# A nanobody's CDR3 against peroxiredoxin bcp1

A phenylalanine, set in a helix beside a glycine, marked this site on the thioredoxin domain of peroxiredoxin bcp1 from Schizosaccharomyces pombe. All structures and binding effects described here came from computation, not measurement.

Target sequence: IQVGDVIPDITLPDEDGTSIRLRDITANKGLVIFAYPKASTPGCTKQGCGFRDNYPKIQASDYEVLGLSFDTSKAQKAFKDKQNFPYHLLSDPKGELIKKLGAEKPGGGKLFRSHWIFEKGTG

Starting nanobody: QVQLVESGGGLVQAGGSLRLACIASGRTFSEYAVAWFRQAPGKEREFVAAISESGGDTYYGESVKGRFTISRDNAKNTVYLQMNRLKPEDTAVYFCAAANMVLVGGEPILLGKFWGQGTQVTVSS

This is the structural model for those sequences.
Amino acid sequence: IQVGDVIPDITLPDEDGTSIRLRDITANKGLVIFAYPKASTPGCTKQGCGFRDNYPKIQASDYEVLGLSFDTSKAQKAFKDKQNFPYHLLSDPKGELIKKLGAEKPGGGKLFRSHWIFEKGTG
Amino acid sequence: QVQLVESGGGLVQAGGSLRLACIASGRTFSEYAVAWFRQAPGKEREFVAAISESGGDTYYGESVKGRFTISRDNAKNTVYLQMNRLKPEDTAVYFCAAANMVLVGGEPILLGKFWGQGTQVTVSS
């Protein structure tokens, strides 16, 4: 993904199975998406907790936060509940968004730990 | 509108040095963190360095750590990038951006970036 690109028009389930359409968020707020290889691992937990601890400041800048991985909604829910994340975690088992963001490692099925920032009005 | 203007780019031999400047017009620069990014042809834009509003905290990408130094002079609304021991792989268009910075796990997350137009740096072998 390139600087200045609009967010893909993709809808994915969150940890509760609720459909989240990304452009509905960017129509009204900026959006930080962070991707992690696997829910509930130490590195991914540290990353997610960092976003949790800074969430009020991110919200004050008129941005929302979403997590993203290949994990199922159930695994994302367990991760969110254990760590008390105040934001949603997207389930992308088929890599629809992960591939479009360019986060997938060569050979498929794995991803780089990354984050992307999309400005309000890009969708 | 607020504008950022980069200067100091050019052609330099490998091993040489350049100093880039990012100058703000029409706003209070000291209220923002500033970052440098670079983009080589066919590559994604890469984080280079960032400096906090006060200048008290600095951050560097791994590929430039130890060679580049970011600094700021808030009285002049200017942020500098001193680039030493330049390599051909440092060739890119360099952009400055002003933003609100939030630290997540020691990583700067830059929100609401205002971008300059960029300045070309070319390092010949």

Numbering is sequential along each chain, with no antibody scheme. Every mutation was in the binder, and the target's residues are marked as such.

## CDR3 near target Gln47 and Tyr63

The first candidate, leucine in place of Gly105 and isoleucine in place of Gly112, was predicted to benefit binding relative to the start. Where glycine had no steady contact, Leu105 lay against target Lys46 and Gln47, plausibly covering their side-chain carbons. Ile112 kept the backbone hydrogen bond to target Tyr63, and Asn100 gained a hydrogen bond to target Ser61. Both mutations entered the running best.

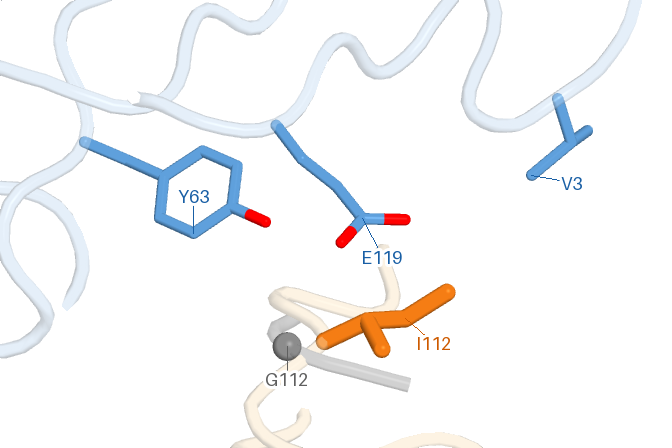
Isoleucine (orange) in place of Gly112 (gray), with target Val3, Tyr63 and Glu119 in blue. Throughout, dashed lines are the polar contacts of just the one model drawn; the text follows the consensus of the predictions, so the two can differ.

Isoleucine in place of Leu111, with leucine in place of Ile112, left a far weaker predicted binder. Leu111 had nestled against target Ile58, Ser61 and Tyr63, but this candidate could not be placed reliably. Since the swap preserved hydrophobicity, side-chain shape probably mattered.

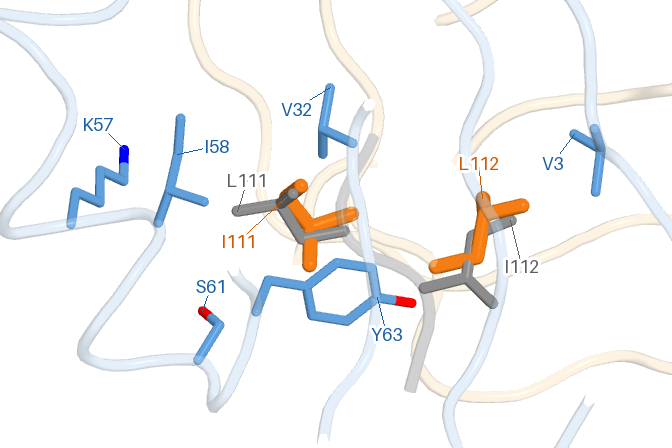
Isoleucine in place of Leu111 and leucine in place of Ile112, with target Val3, Ile58 and Tyr63.

Isoleucine in place of Leu111, with tyrosine in place of Ile112, lost heavily to the running best on predicted affinity. Again no trustworthy pose emerged. The shared Ile111, which branches nearer the backbone than leucine, was a suspect, though never tested alone.

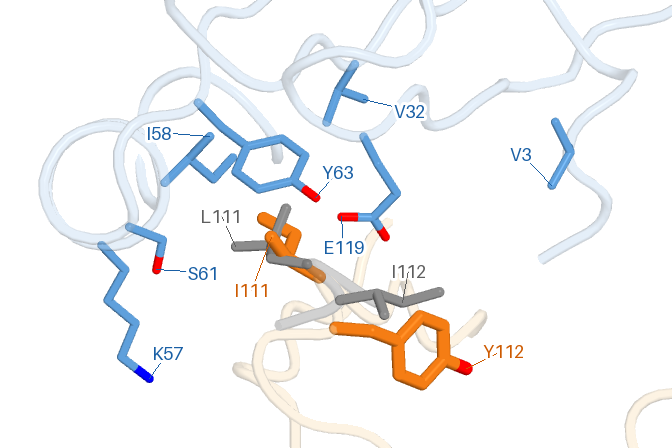
Isoleucine in place of Leu111 and tyrosine in place of Ile112, with target Val3, Ile58 and Tyr63.

## CDR3 along the target's helical face

Valine in place of both Asn100 and Leu103 was predicted to be neutral for binding, so the running best stayed. Position 100 traded its hydrogen bond to target Ser61 for contact with target Lys57. Position 103 lost its backbone bond to target Asn54, and Glu107 let go of target His115. The new nonpolar contact may have offset those losses.

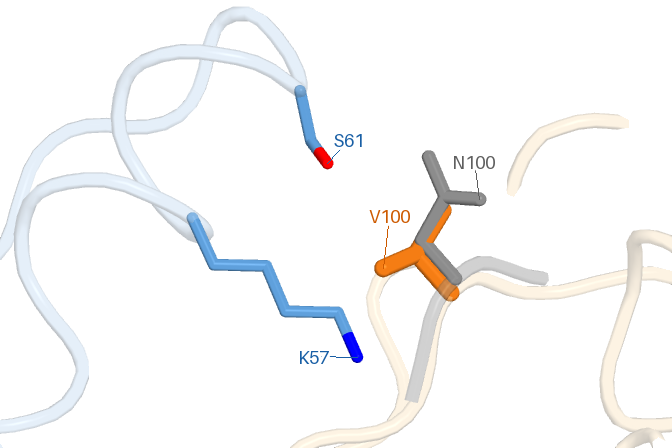
Valine in place of Asn100, with target Lys57 and Ser61.

Valine in place of Asn100, with isoleucine in place of Val104, left an about equally good binder in the prediction and was not kept. Val100 made the same trade. Ile104 retained valine's contacts with target Gly50 and Phe51 and reached target Asn54, but hydrogen bonds to target Asn54 and Glu119 disappeared elsewhere, perhaps cancelling any gain.

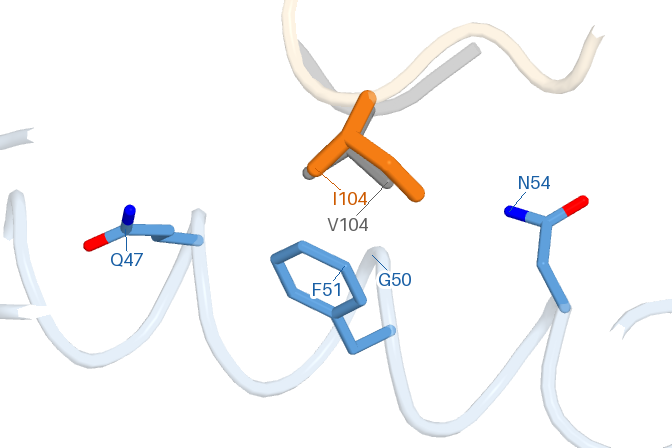
Isoleucine in place of Val104, with target Gly50, Phe51 and Asn54.

Arginine in place of Val104, with valine in place of Ile112, lost by a wide margin on computed affinity. There was no dependable pose to inspect. A long, charged side chain probably suited valine's nonpolar seat on target Gly50 and Phe51 poorly, although shortening residue 112 could have contributed.

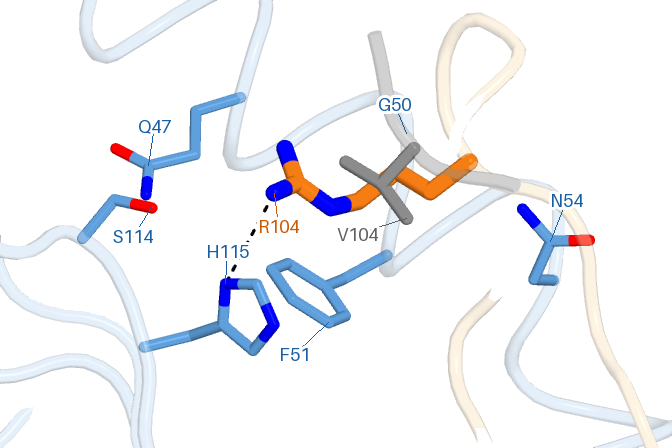
Arginine in place of Val104, with target Gln47, Gly50 and Phe51.

Leucine in place of Val102, with tyrosine in place of Val104, was predicted to be severely detrimental. Val102 had rested on target Asn54, Lys57 and Ile58, whereas this candidate's placement was uncertain. Enlarging both valines may have crowded the loop against the helix.

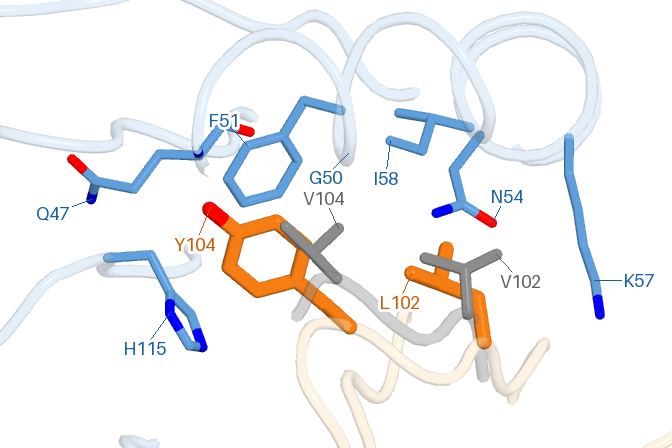
Leucine in place of Val102 and tyrosine in place of Val104, with target Gly50, Phe51 and Ile58.

Tyrosine in place of Leu103, with threonine in place of Val104, left a much weaker modelled binder. Both positions kept their contacts, though Glu107 lost its hydrogen bond to target His115. Threonine resembles valine in shape, so burying its hydroxyl against target Phe51 was one possible cost, inseparable here from the tyrosine's effect.

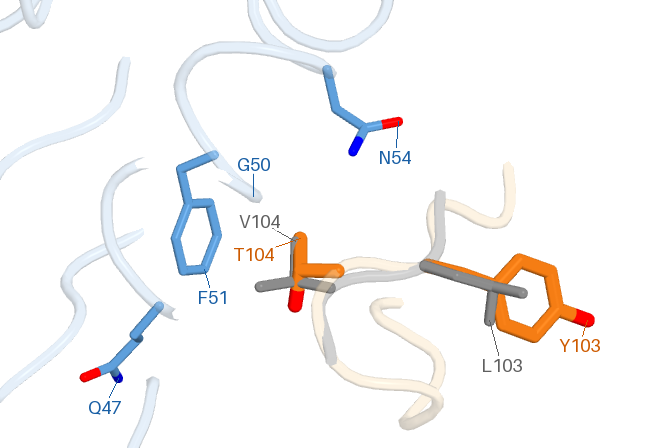
Tyrosine in place of Leu103 and threonine in place of Val104, with target Gly50, Phe51 and Asn54.

Tyrosine in place of Asn100, with glutamate in place of Leu105, lost on predicted affinity. Tyr100 only grazed target Ser61, giving up the hydrogen bond, and Glu105 touched target Lys46 but no longer target Gln47. Glu107 also left target His115. Any attraction between glutamate and lysine apparently failed to compensate.

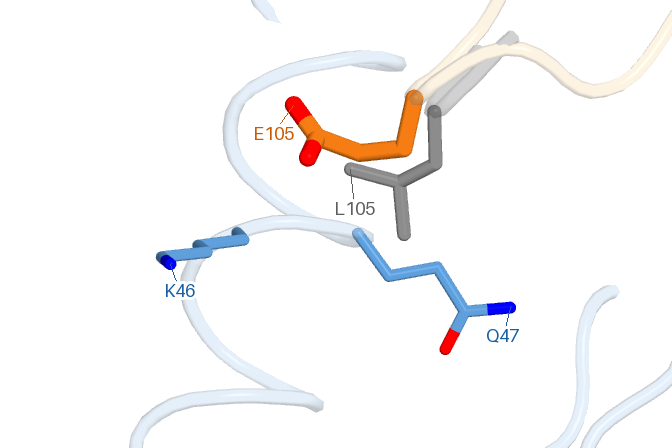
Glutamate in place of Leu105, with target Lys46 and Gln47.

Phenylalanine in place of Val102, with glutamine in place of Leu105, was computed to be neutral and was not carried forward. Phe102 exchanged target Lys57 for target Phe51, while Gln105 kept leucine's contacts and hydrogen-bonded to the backbone of target Gln47. Possibly balancing this, Leu103 lost its backbone bond to target Asn54, and Ile109 left target Val32.

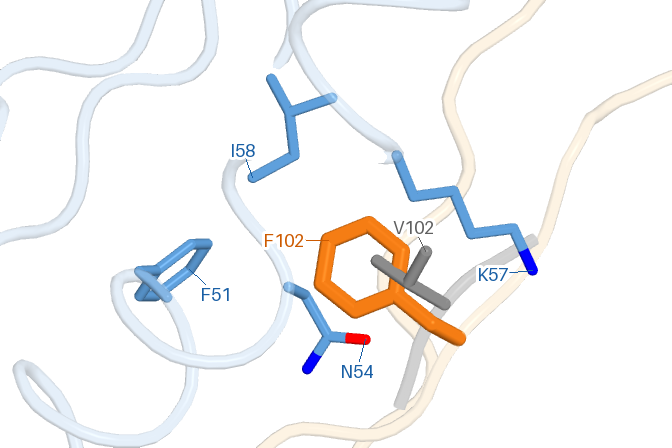
Phenylalanine in place of Val102, with target Phe51, Asn54 and Ile58.

Proline in place of Asn100, with phenylalanine in place of Val102, left a stronger predicted binder, which became the running best. Phe102 again met target Phe51, Asn54 and Ile58. Pro100 merely brushed target Lys57 and Ser61, and the hydrogen bonds to target Ser61 and Asn54 were gone. Aromatic packing and a stiffer loop could explain the gain, but neither mutation was isolated.

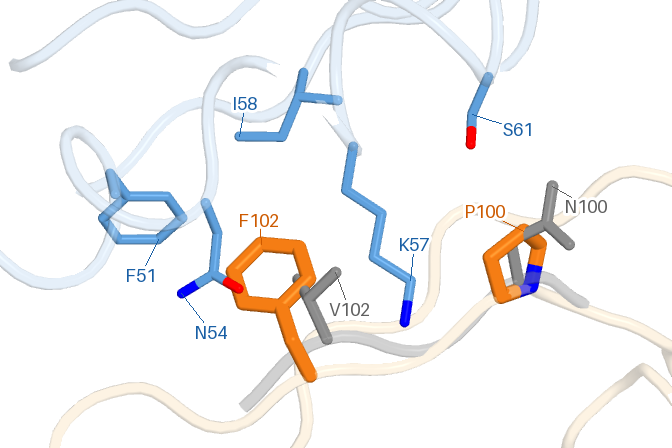
Proline in place of Asn100 and phenylalanine in place of Val102, with target Phe51, Lys57 and Ser61.

## The wider rim, from target Ile1 to Ser61

Tryptophan in place of Glu107, with phenylalanine in place of Pro108, lost badly to the new running best on expected affinity. Glu107 had lightly touched target Ile1 and His115, and Pro108 had leaned on that isoleucine. No convincing pose remained, perhaps because the rings were too bulky or the loop needed proline's bend.

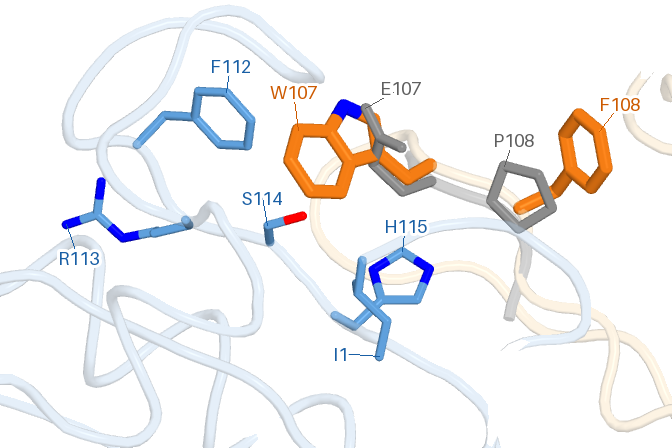
Tryptophan in place of Glu107 and phenylalanine in place of Pro108, with target Ile1 and His115.

Threonine in place of Met101, with arginine in place of Lys113, was predicted to be detrimental. Thr101 preserved the backbone hydrogen bond to target Lys57, and Arg113 reached target Ser61 where lysine had no steady partner. The contacts did not explain the decline.

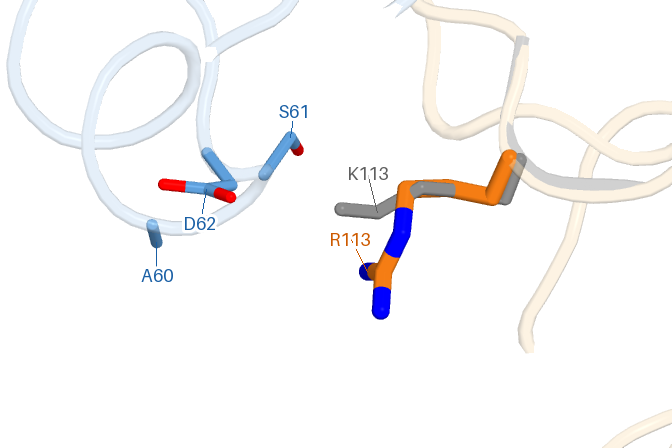
Arginine in place of Lys113, with target Ala60, Ser61 and Asp62.

Isoleucine in place of Phe102, with phenylalanine in place of Leu111, left a far weaker computed binder. Ile102 kept the ring's partners and added target Lys57. Phe111 stayed on target Ile58 and Tyr63 but swapped target Ser61 for target Val32. Contact remained extensive, so lost aromatic packing at 102 or a poorer fit at 111 was only a guess.

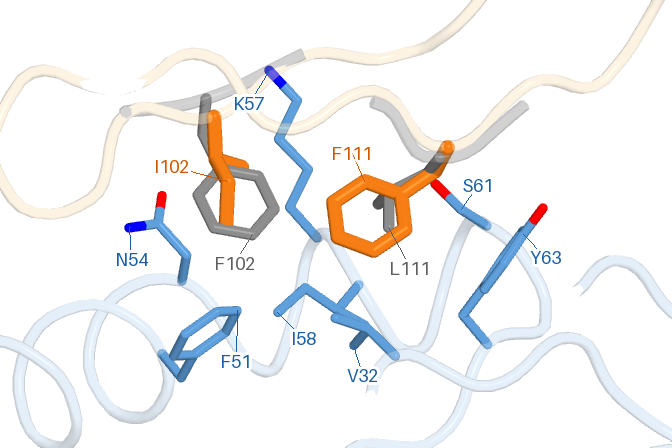
Isoleucine in place of Phe102 and phenylalanine in place of Leu111, with target Phe51, Ile58 and Tyr63.

Threonine in place of Leu105, with tyrosine in place of Ile112, lost heavily on modelled affinity. Leu105 had covered target Lys46 and Gln47, and Ile112 had sat against target Val3, but the candidate found no reliable placement. Threonine may have been too short, or tyrosine too large.

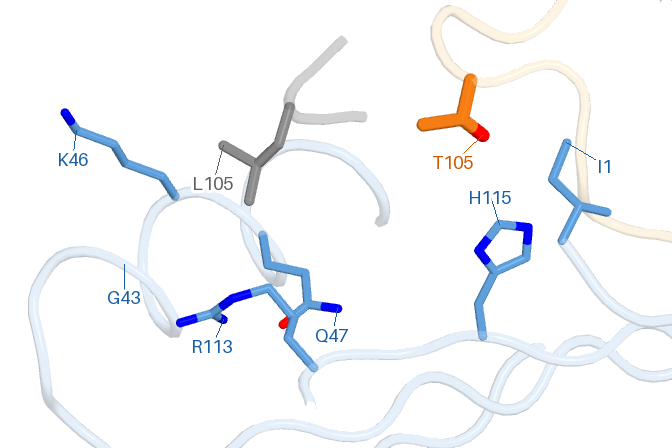
Threonine in place of Leu105, laid onto the earlier design's pose, with target Lys46 and Gln47.

Glycine in place of Thr28, in CDR1, with valine in place of Leu103, was predicted to benefit binding, and both joined the running best. Position 28 had no steady target contact before or after, and position 103 lost its faint touch on target Asn54. The contacts offered no explanation, though an effect on loop shape was possible.

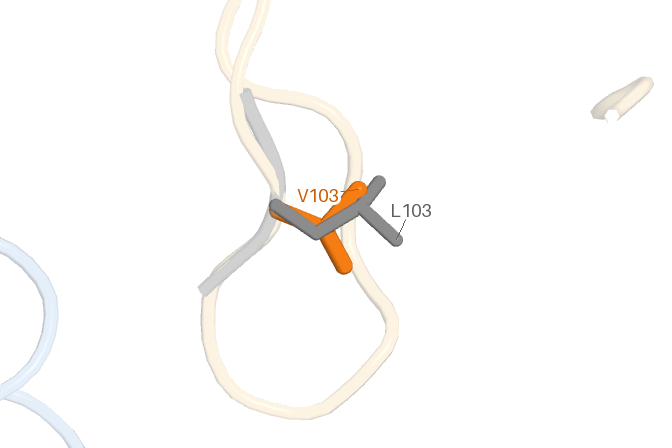
Valine in place of Leu103, with no target residue close enough to draw.

Threonine in place of Pro100, with phenylalanine in place of Pro108, left a much weaker predicted binder. Thr100 stayed on target Lys57 and added a hydrogen bond to target Ser61, but Phe108 lost proline's contact with target Ile1, and Leu111 left target Ser61. Removing both prolines may also have loosened the loop.

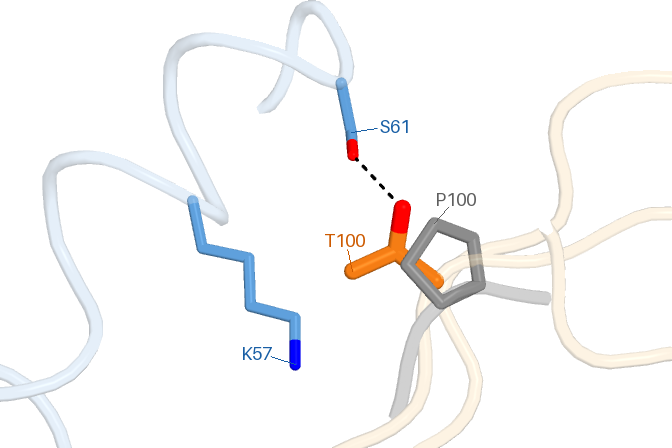
Threonine in place of Pro100, with target Lys57 and Ser61.

## The interface as a whole

The best design overall carried Gly28, Pro100, Phe102, Val103, Leu105 and Ile112. It was predicted to bind far better than the start, with a confidently modelled interface.

Final sequence: QVQLVESGGGLVQAGGSLRLACIASGRGFSEYAVAWFRQAPGKEREFVAAISESGGDTYYGESVKGRFTISRDNAKNTVYLQMNRLKPEDTAVYFCAAAPMFVVLGEPILLIKFWGQGTQVTVSS

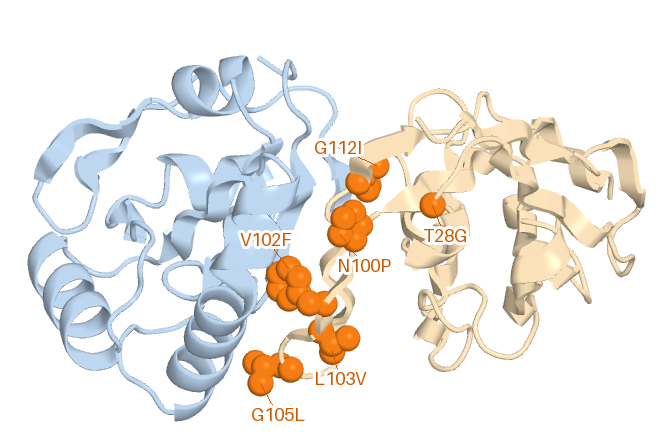
The final complex, with the target pale blue, the binder pale orange and side chains changed from the start as orange spheres.

The predictions favored a largely hydrophobic CDR3 fitted around target Phe51. That meant phenylalanine at 102, paired with proline at 100, and a compact aliphatic residue, valine or isoleucine, at 104. Position 105 suited a neutral side chain long enough to span target Lys46 and Gln47, such as leucine or perhaps glutamine.

Further along, they favored Pro108 on target Ile1, Glu107 and Ile109 on target His115, and Leu111 against target Ile58 and Tyr63. Ile112 covered target Val3 while its backbone bonded to target Tyr63. Framework Phe37, Phe47 and Trp115, never mutated, added contacts around the target's N-terminus.

Since mutations came in pairs, the warnings remained tentative. The predictions argued against polar or bulky residues at 104, glutamate or threonine at 105, aromatics at 107, 108 or 112, and replacing Leu111 even with another hydrophobic residue.